# Side-chain swaps in an antibody Fv against serine 3-dehydrogenase

The target was a serine 3-dehydrogenase from Bacteroidota, possibly a single domain of the enzyme. Its binding site comprised a helix rich in alanine and charged residues, the following loop and a neighbouring strand.

Target sequence: MKKAIIVGTTSGIGKGLAELLVEKQYQVGITGRRTERLEALTAQKPDFYISRTFDVTDTKETSDKLDALTAELGGLDLLIICSGTGDENNGLEFAVTISRQ

Starting Fv: VH: DVQLQESGPSLVKPSQTLSLTCSVTGDSITNQTWSWIRKFPGNRLEYMGYVGSSGSPYYNPSLKSRISITRDTSKNQYYLDLNSVTTEDTATYYCANFRLRYWGQGTLVTVSA VL: DIVLTQSPATLSVTPGNSVSLSCRASQSVSRHLHWYQQKSHESPRLLIKYASYLQSGIPSRFSGSGSGTDFTLSINSVETEDFGMYFCQQSDDLPLTFGGGTKLEIK

Modelled complex:
């Protein structure tokens, strides 16, 4: 089973990507600042999602949490970094970085 | 189902290297992250570290100058090396996956002169 | 490191009675808190993952609750097979850490 992490999952583009990857049988690490939103998404498909709440402005915390999440998934095939304003779906401020292993 | 089995010496002298093997069956070791944990006398558990699916390790900072965790994908095994042991390293050593769902039976290693 | 404090250290109970075991974290671990049982001469056995998800094959008398820093394992109507050590473990941050354990013993 392929493994992905999406940074910034609680907004429209990130959430949509997570749901698409789960439909494609990925296990998906979902991340963001809003714990309750991450937990709500995880509850829909608890066998496919693993959630981590962290503040991306804390570089050390982000690195440690991503390492733990990758270890928990058991590897990483796809990393998607979505940055943006959370509730907006305009995509103008999103940066998406895809790393395939 | 995934099964793990520790092997190695039960007695190690101080200052030597403790070396253990974990044999994994039921899954390829490239599909998960694999851990070493130890339990001291008195029931204290310590997470020692892991080897990731890519072969990259993590070590508990309390051990990082002394610990090495490696693997051999052709044998489906991963290994613990703990250098410069003392009697305080006497413990039961377990291999397990990272989520700690699957555990080996544990092996007692005594460090004594 | 995240410190997990379990209480009580020992809990004596007559079979048929219900008990609750506490685990308190030194900082929030969200729901990344897991419960294990370990009997003498056995490996740890996962009971509950992510605070409240009962594992397949674990009796329904076991349940877990909590989030953040305070977590509880509940055993409704303790059976004689339930006696042993119980550990909590957090996976929110590395290194993974364990509580000191609660010994459940026959009264």
């Amino acid at each position: 089973m392929k493994k992905a992490i999406i940074v910034g999952t609680t907004s429209g583009i990130g959430k949509g990507l997570a749901e698409l990857l789960v439909e494609k049988q990925y296990q998906v690490g979902i991340t963001g600042r809003r714990t309750e939103r991450l937990e709500a998404l995880t509850a829909q498909k608890p066998d496919f999602y693993i959630s981590r709440t962290f503040d991306v402005t804390d570089t050390k915390e982000t690195s440690d949490k991503l390492d733990a999440l990758t270890a928990e998934l058991g590897g990483l095939d796809l990393l998607i970094i979505c940055s943006g304003t959370g509730d907006e779906n305009n995509g103008l401020e999103f940066a998406v970085t895809i790393s395939r292993q | 189902d995934v099964q793990l089995q520790e092997s190695g010496p039960s007695l190690v002298k101080p200052s030597q290297t403790l070396s253990l093997t974990c044999s994994v069956t039921g899954d390829s070791i490239t599909n998960q992250t694999w851990s070493w944990i130890r339990k001291f006398p008195g029931n204290r558990l310590e997470y020692m570290g892991y080897v990731g699916s890519s072969g990259s390790p993590y070590y508990n900072p309390s051990l990082k100058s002394r610990i090495s965790i490696t693997r051999d994908t052709s044998k489906n095994q991963y290994y613990l090396d703990l250098n410069s042991v003392t009697t305080e390293d006497t413990a039961t050593y377990y291999c397990a996956n990272f989520r700690l769902r699957y555990w080996g039976q544990g092996t007692l290693v005594t460090v004594s002169a | 490191d995240i410190v997990l404090t379990q209480s009580p250290a020992t809990l004596s109970v007559t079979p048929g009675n219900s008990v609750s075991l506490s685990c308190r974290a030194s900082q929030s671990v969200s729901r990344h808190l897991h419960w294990y049982q370990q009997k003498s001469h056995e490996s740890p056995r996962l009971l509950i993952k992510y605070a409240s998800y009962l594992q397949s094959g674990i009796p329904s008398r076991f349940s877990g609750s909590g989030s953040g820093t305070d977590f509880t394992l509940s055993i409704n109507s303790v059976e004689t097979e339930d006696f042993g050590m119980y550990f909590c473990q957090q996976s929110d941050d590395l290194p993974l850490t364990f509580g000191g354990g609660t010994k459940l013993e026959i009264k």

All structures and binding effects here were computed rather than measured, and may be mistaken. Numbering is sequential along each chain; binder residues are marked VH or VL, and unmarked residues belong to the target.

Initially, VH Thr33, VH Tyr50, VH Phe98 and VH Arg99 gathered around the target's Ala71 and Glu72. VL Tyr50 also reached Glu72, while VL His32, VL Ser91 and VL Asp92 engaged the strand at Ser51 and Arg52. This Fv was the first incumbent, meaning the best design so far, on which the next swaps were made.

## 1. VH p.Asn31Asp and VL p.Leu94Ile

We would expect this design to bind far more weakly than the incumbent. VH Asn31 had made a backbone hydrogen bond to Lys3, and VL Leu94 had rested on Ala68. The variant could not be placed reliably, leaving the effects of added charge and altered branching unresolved.

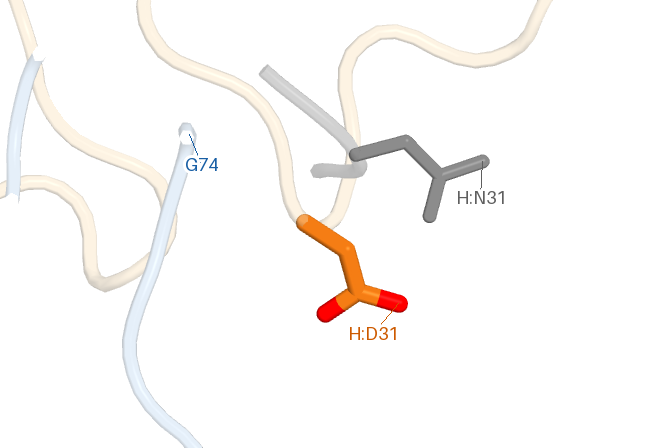
VH p.Asn31Asp is overlaid on the earlier pose, with the old side chain gray, the new one orange and target Gly74 blue. Here and below, any dashes link polar atoms that lie close in one sampled model; the description keeps to bonds found in a majority of the models.

## 2. VH p.Thr30Leu and VL p.Tyr50His

I read this pair as a large predicted loss for binding. VH Thr30 had only grazed Gly74, whereas VL Tyr50 had hydrogen-bonded to Glu72. A shorter histidine might miss that carboxylate, but no dependable complex emerged to show it.

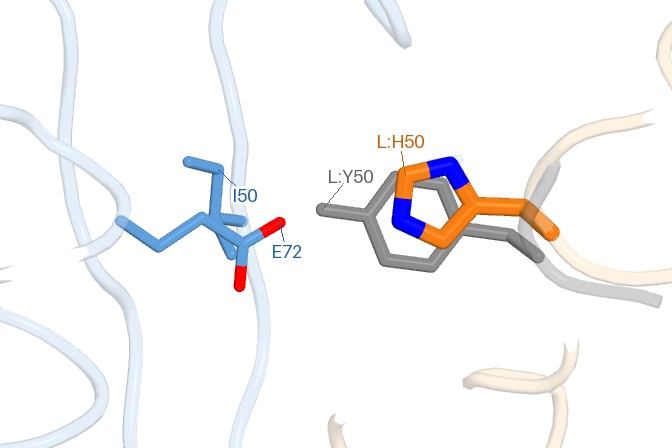
VL p.Tyr50His is shown with target Ile50 and Glu72.

## 3. VL p.Tyr50Met

Predicted binding moved sharply downward with this swap, and the binding geometry became uncertain. Methionine lacks both the aromatic ring and the hydroxyl suited to Glu72, suggesting that one or both mattered.

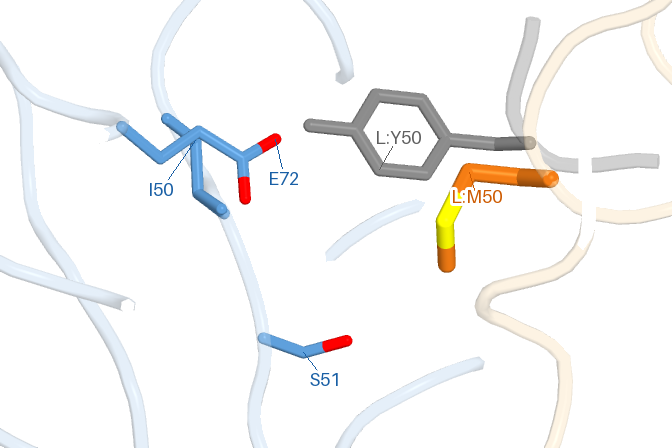
VL p.Tyr50Met is shown with target Ile50, Ser51 and Glu72.

## 4. VL p.Asp92Glu and VL p.Asp93Ile

Of the incumbent and this variant, the better predicted binder was the variant, and both swaps were carried forward. VL Glu92 kept the salt bridges to Arg52 and Lys65 and added a backbone hydrogen bond to Arg52, while VL Tyr50 gained packing against Glu72. VL position 93 made no persistent contact before or after, although removing its charge near an acidic helix may have helped.

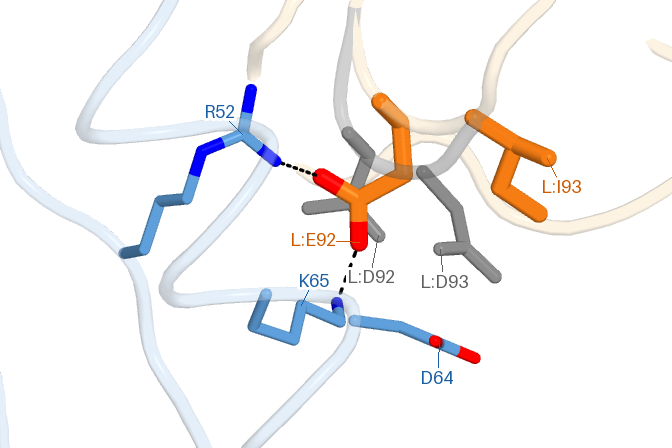
VL p.Asp92Glu and VL p.Asp93Ile are shown with target Arg52, Asp64 and Lys65.

## 5. VH p.Phe98Val and VL p.Lys49Arg

Introduced into the incumbent, these swaps severely impaired modelled binding. VH Phe98 had lain against Ala71 and Glu72, and VL Lys49 had formed a salt bridge with Asp47. Valine may have been too small to replace the ring, but without a credible pose neither swap could be singled out.

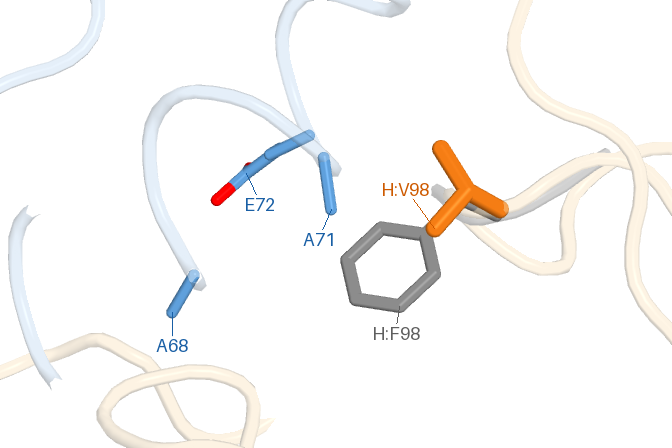
VH p.Phe98Val is shown with target Ala68, Ala71 and Glu72.

## 6. VH p.Thr33Val and VL p.His32Asn

This design was flagged for lower predicted affinity. VH Val33 contacted Ala71 and Gly74 but, lacking a hydroxyl, lost the hydrogen bond to the Ala71 backbone. VL Asn32 bonded to Arg52 instead of the Ser51 backbone. New contacts at Glu61 and Lys65 accompanied losses at Lys3, Pro46 and Asp47, obscuring the cause.

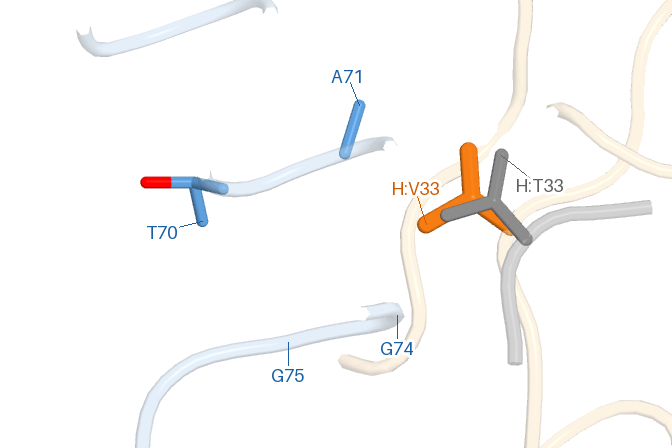
VH p.Thr33Val is shown with target Thr70, Ala71, Gly74 and Gly75.

## 7. VH p.Phe98Leu and VL p.Tyr50Gly

For this variant, expected binding was far weaker than the incumbent's. The swaps removed aromatic rings that had flanked Glu72, and glycine left nothing to replace the contact of VL Tyr50 with target Ile50. No trustworthy pose remained.

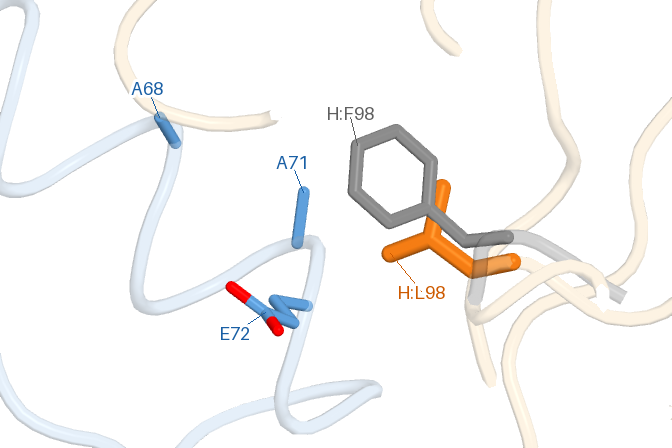
VH p.Phe98Leu is shown with target Ala68, Ala71 and Glu72.

## 8. VL p.Tyr50His and VL p.Tyr53Phe

As I saw it, this was a loss for predicted binding. VL His50 only brushed Glu72, without tyrosine's hydrogen bond, and VL Phe53 gave up the packing against Thr42 and Pro46. The Asp47 salt bridge and the VL Glu92 backbone bond also disappeared. Histidine was thus compatible with a pose here, but seemed a poor partner for Glu72.

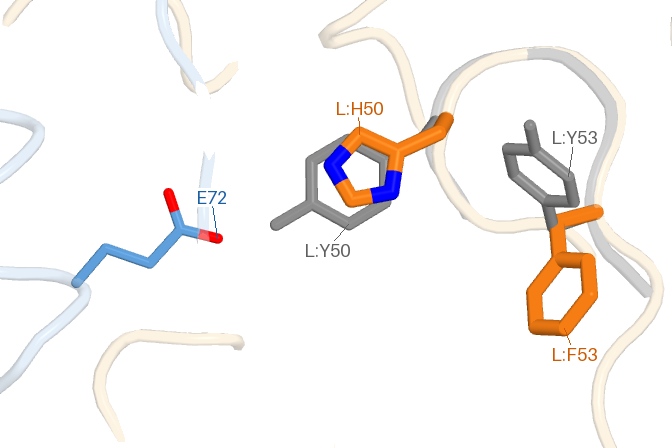
VL p.Tyr53Phe and VL p.Tyr50His are shown with target Glu72, the old binder overlaid on the new pose.

## 9. VL p.Tyr53Lys

Predicted binding moved in neither direction appreciably, so the incumbent stayed. Lysine merely skimmed Pro46, where tyrosine had leaned on Thr42 and Pro46. Gains elsewhere at Glu61, Arg52 and Lys65 may have balanced losses at Lys3 and Asp47.

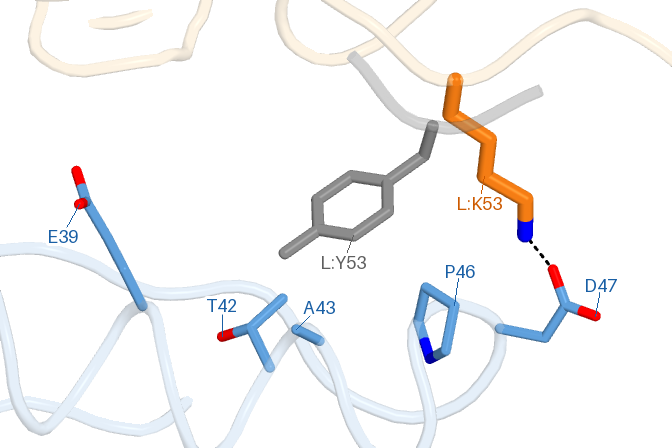
VL p.Tyr53Lys is shown with target Glu39, Thr42, Ala43, Pro46 and Asp47.

## 10. VL p.His32Asn and VL p.Glu92Asp

Between this design and the incumbent, the predictions favored the new design by a wide margin, and it took over. VL Asn32 preserved the Ser51 backbone bond, while VL Asp92 kept the backbone bond to Arg52 and the Lys65 salt bridge but lost the bridge to Arg52. VL Gln27 now bonded to Glu61, and VL Ile93 settled against Glu61 and Asp64, although contacts with Lys3 and Asp47 lapsed. The shorter side chains perhaps let VL seat better. Asparagine had also appeared in the weaker design 6, so its value may depend on accompanying swaps.

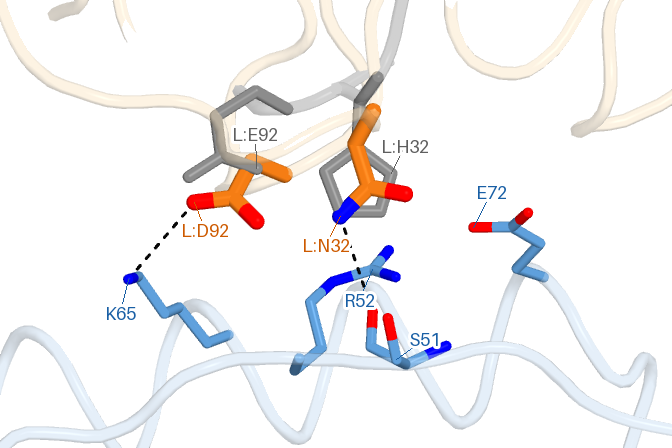
VL p.Glu92Asp and VL p.His32Asn are shown with target Ser51, Arg52, Lys65 and Glu72.

## 11. VH p.Ser53Glu and VL p.Ser30Val

Placed in the incumbent, these swaps impaired computed binding. VH Glu53 lay against Gly74 and Gly75 but lost serine's hydrogen bond to the Gly74 backbone, plausibly because a carboxylate cannot donate one. VL Val30 turned glancing contacts with Thr35 and Glu39 into packing, without a net benefit.

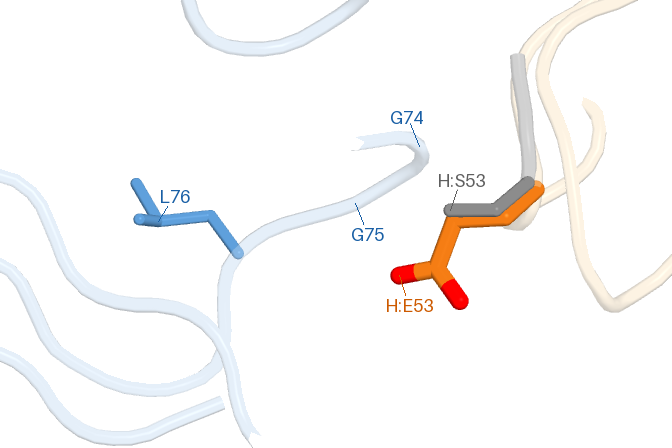
VH p.Ser53Glu is shown with target Gly74, Gly75 and Leu76.

## 12. VL p.Tyr53Lys

Predicted affinity registered as higher, and the swap was kept. Tyrosine by now only grazed Ala43 and Pro46, whereas lysine formed a salt bridge with Asp47, which VL Lys49 had released. Unlike in design 9, the swap apparently had little packing to sacrifice and a partner within reach.

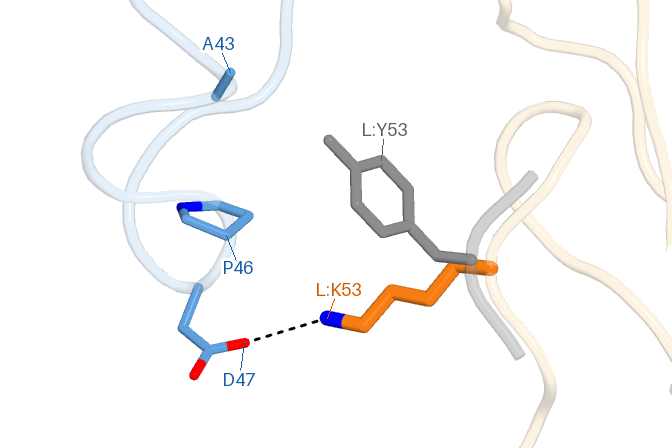
VL p.Tyr53Lys is shown with target Ala43, Pro46 and Asp47.

## 13. VH p.Gln32Gly and VL p.Ser30Tyr

We would expect weaker binding from this variant than from the incumbent. VH position 32 remained at the margin of Gly74, while VL Tyr30 replaced a hydrogen bond to Thr53 with packing. Polar contacts with Ser51, Asp47 and Glu39 were lost, suggesting that the bulky ring displaced VL.

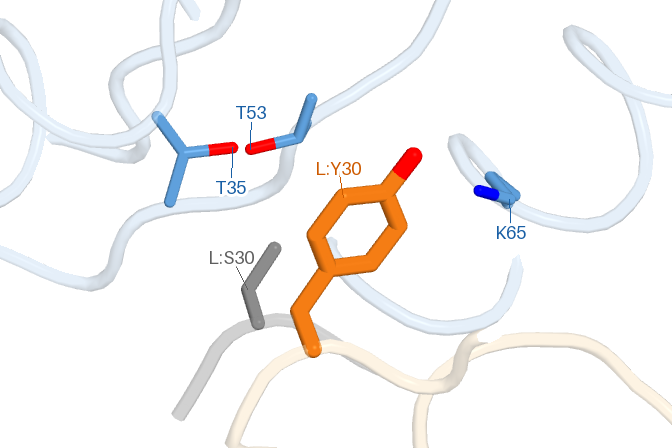
VL p.Ser30Tyr is shown with target Thr35, Thr53 and Lys65.

## 14. VL p.Ser30Tyr and VL p.Ile93Asp

In my reading, this pair was a heavy loss for modelled binding. The polar contacts lost in design 13 disappeared again. In addition, VL Asp93 still touched Lys65 but put negative charge beside Glu61 and Asp64, where isoleucine had nestled. Repulsion plausibly explained the steeper decline.

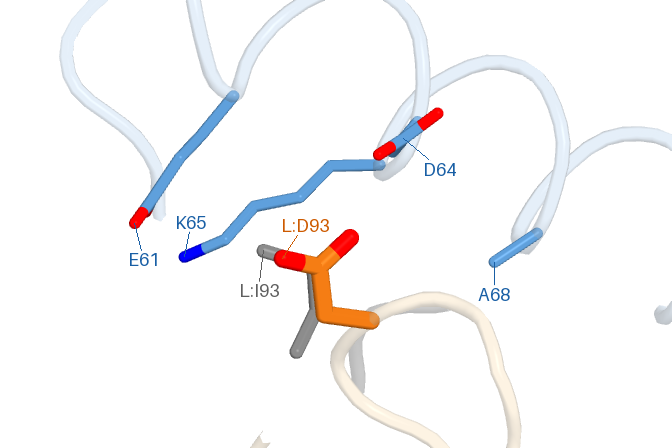
VL p.Ile93Asp is shown with target Glu61, Asp64, Lys65 and Ala68.

## 15. VL p.Gln27Pro and VL p.Leu94Phe

The direction of predicted binding was steeply downward. Proline could not reproduce the hydrogen bond from VL Gln27 to Glu61, and phenylalanine may have crowded Asp67 and Ala68, where VL Leu94 had fitted. No reliable complex was available to test either explanation.

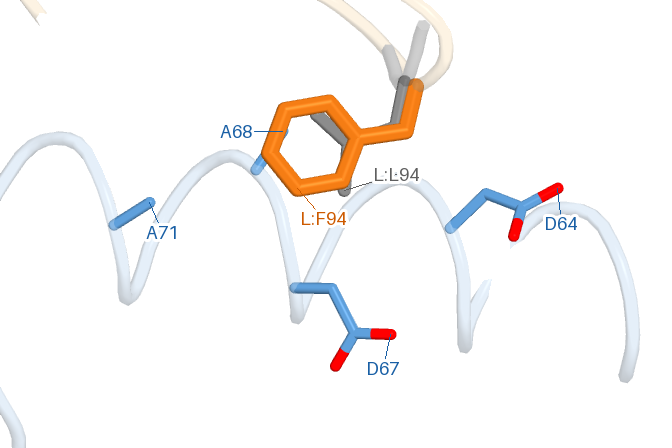
VL p.Leu94Phe is shown with target Asp64, Asp67, Ala68 and Ala71.

## 16. VL p.Arg31His and VL p.Ile93Lys

Of the two designs, the incumbent was the better predicted binder. Both new residues retained their predecessors' packing, and VL His31 added a hydrogen bond to Glu39 while VL Lys93 added a salt bridge to Glu61. VL Ser67 lost its bond to Glu39, but overall the contacts did not explain the decline.

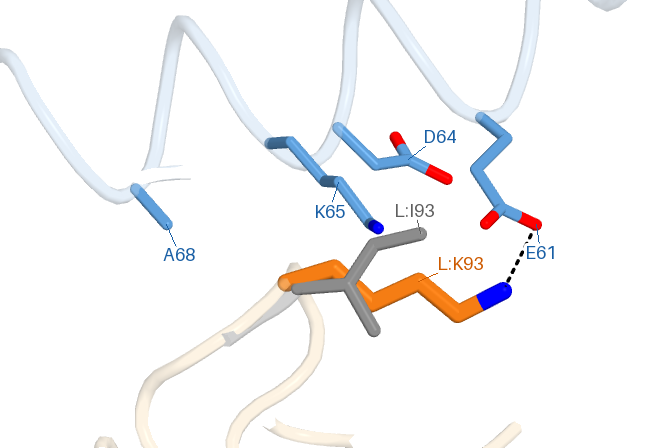
VL p.Ile93Lys is shown with target Glu61, Asp64, Lys65 and Ala68.

## 17. VL p.Ser30Arg

On its own, this swap greatly impaired predicted binding. VL Ser30 had hydrogen-bonded to Thr53, and the variant found no convincing placement. Arginine was probably too large, consistent with the poorer designs carrying valine or tyrosine here.

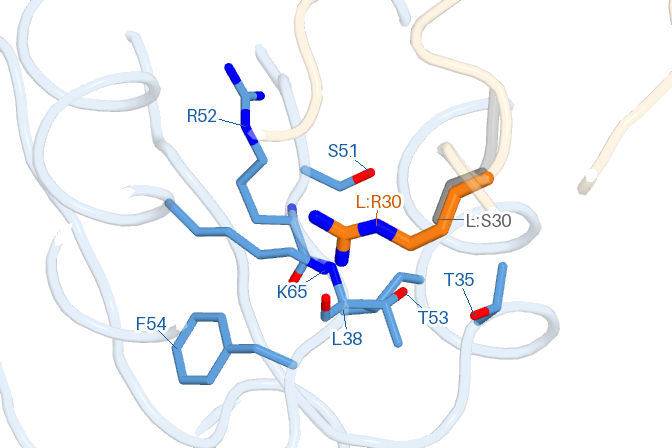
VL p.Ser30Arg is overlaid on the earlier pose, with target residues including Thr35, Arg52, Thr53 and Lys65.

## The best design and what the target favored

Design 12 was the best overall, with a confidently modelled interface and far better predicted binding than the start. It carried VL p.His32Asn, VL p.Tyr53Lys and VL p.Asp93Ile, with VL position 92 back at aspartate.

Final Fv: VH: DVQLQESGPSLVKPSQTLSLTCSVTGDSITNQTWSWIRKFPGNRLEYMGYVGSSGSPYYNPSLKSRISITRDTSKNQYYLDLNSVTTEDTATYYCANFRLRYWGQGTLVTVSA VL: DIVLTQSPATLSVTPGNSVSLSCRASQSVSRNLHWYQQKSHESPRLLIKYASKLQSGIPSRFSGSGSGTDFTLSINSVETEDFGMYFCQQSDILPLTFGGGTKLEIK

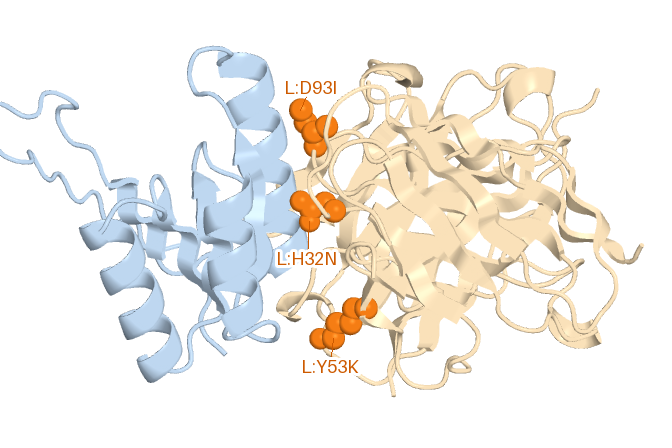
The final complex is shown with the target pale blue, the binder pale orange and side chains differing from the start as orange spheres.

Around Ala71 and Glu72, the predictions favored retaining aromatic VH Phe98 and VL Tyr50, alongside the untested VH Tyr50 and VH Arg99. Small hydroxyl side chains, as in VH Thr33, VH Ser53 and VL Ser30, suited Ala71, Gly74 and Thr53, respectively. Short polar VL Asn32 and acidic VL Asp92 together suited Ser51, Arg52 and Lys65, and in their company a positive VL Lys53 paired with Asp47. Along the helix, the preference was for aliphatic VL Ile93 and VL Leu94, with VL Gln27 bonding to Glu61.

The predictions argued against bulk at VL position 30, replacement of VL Tyr50 and, less directly, negative charge at VL position 93 or smaller residues at VH position 98. Only the preferences at VL positions 30, 50 and 53 were isolated by single swaps; the others remain inferences from pairs.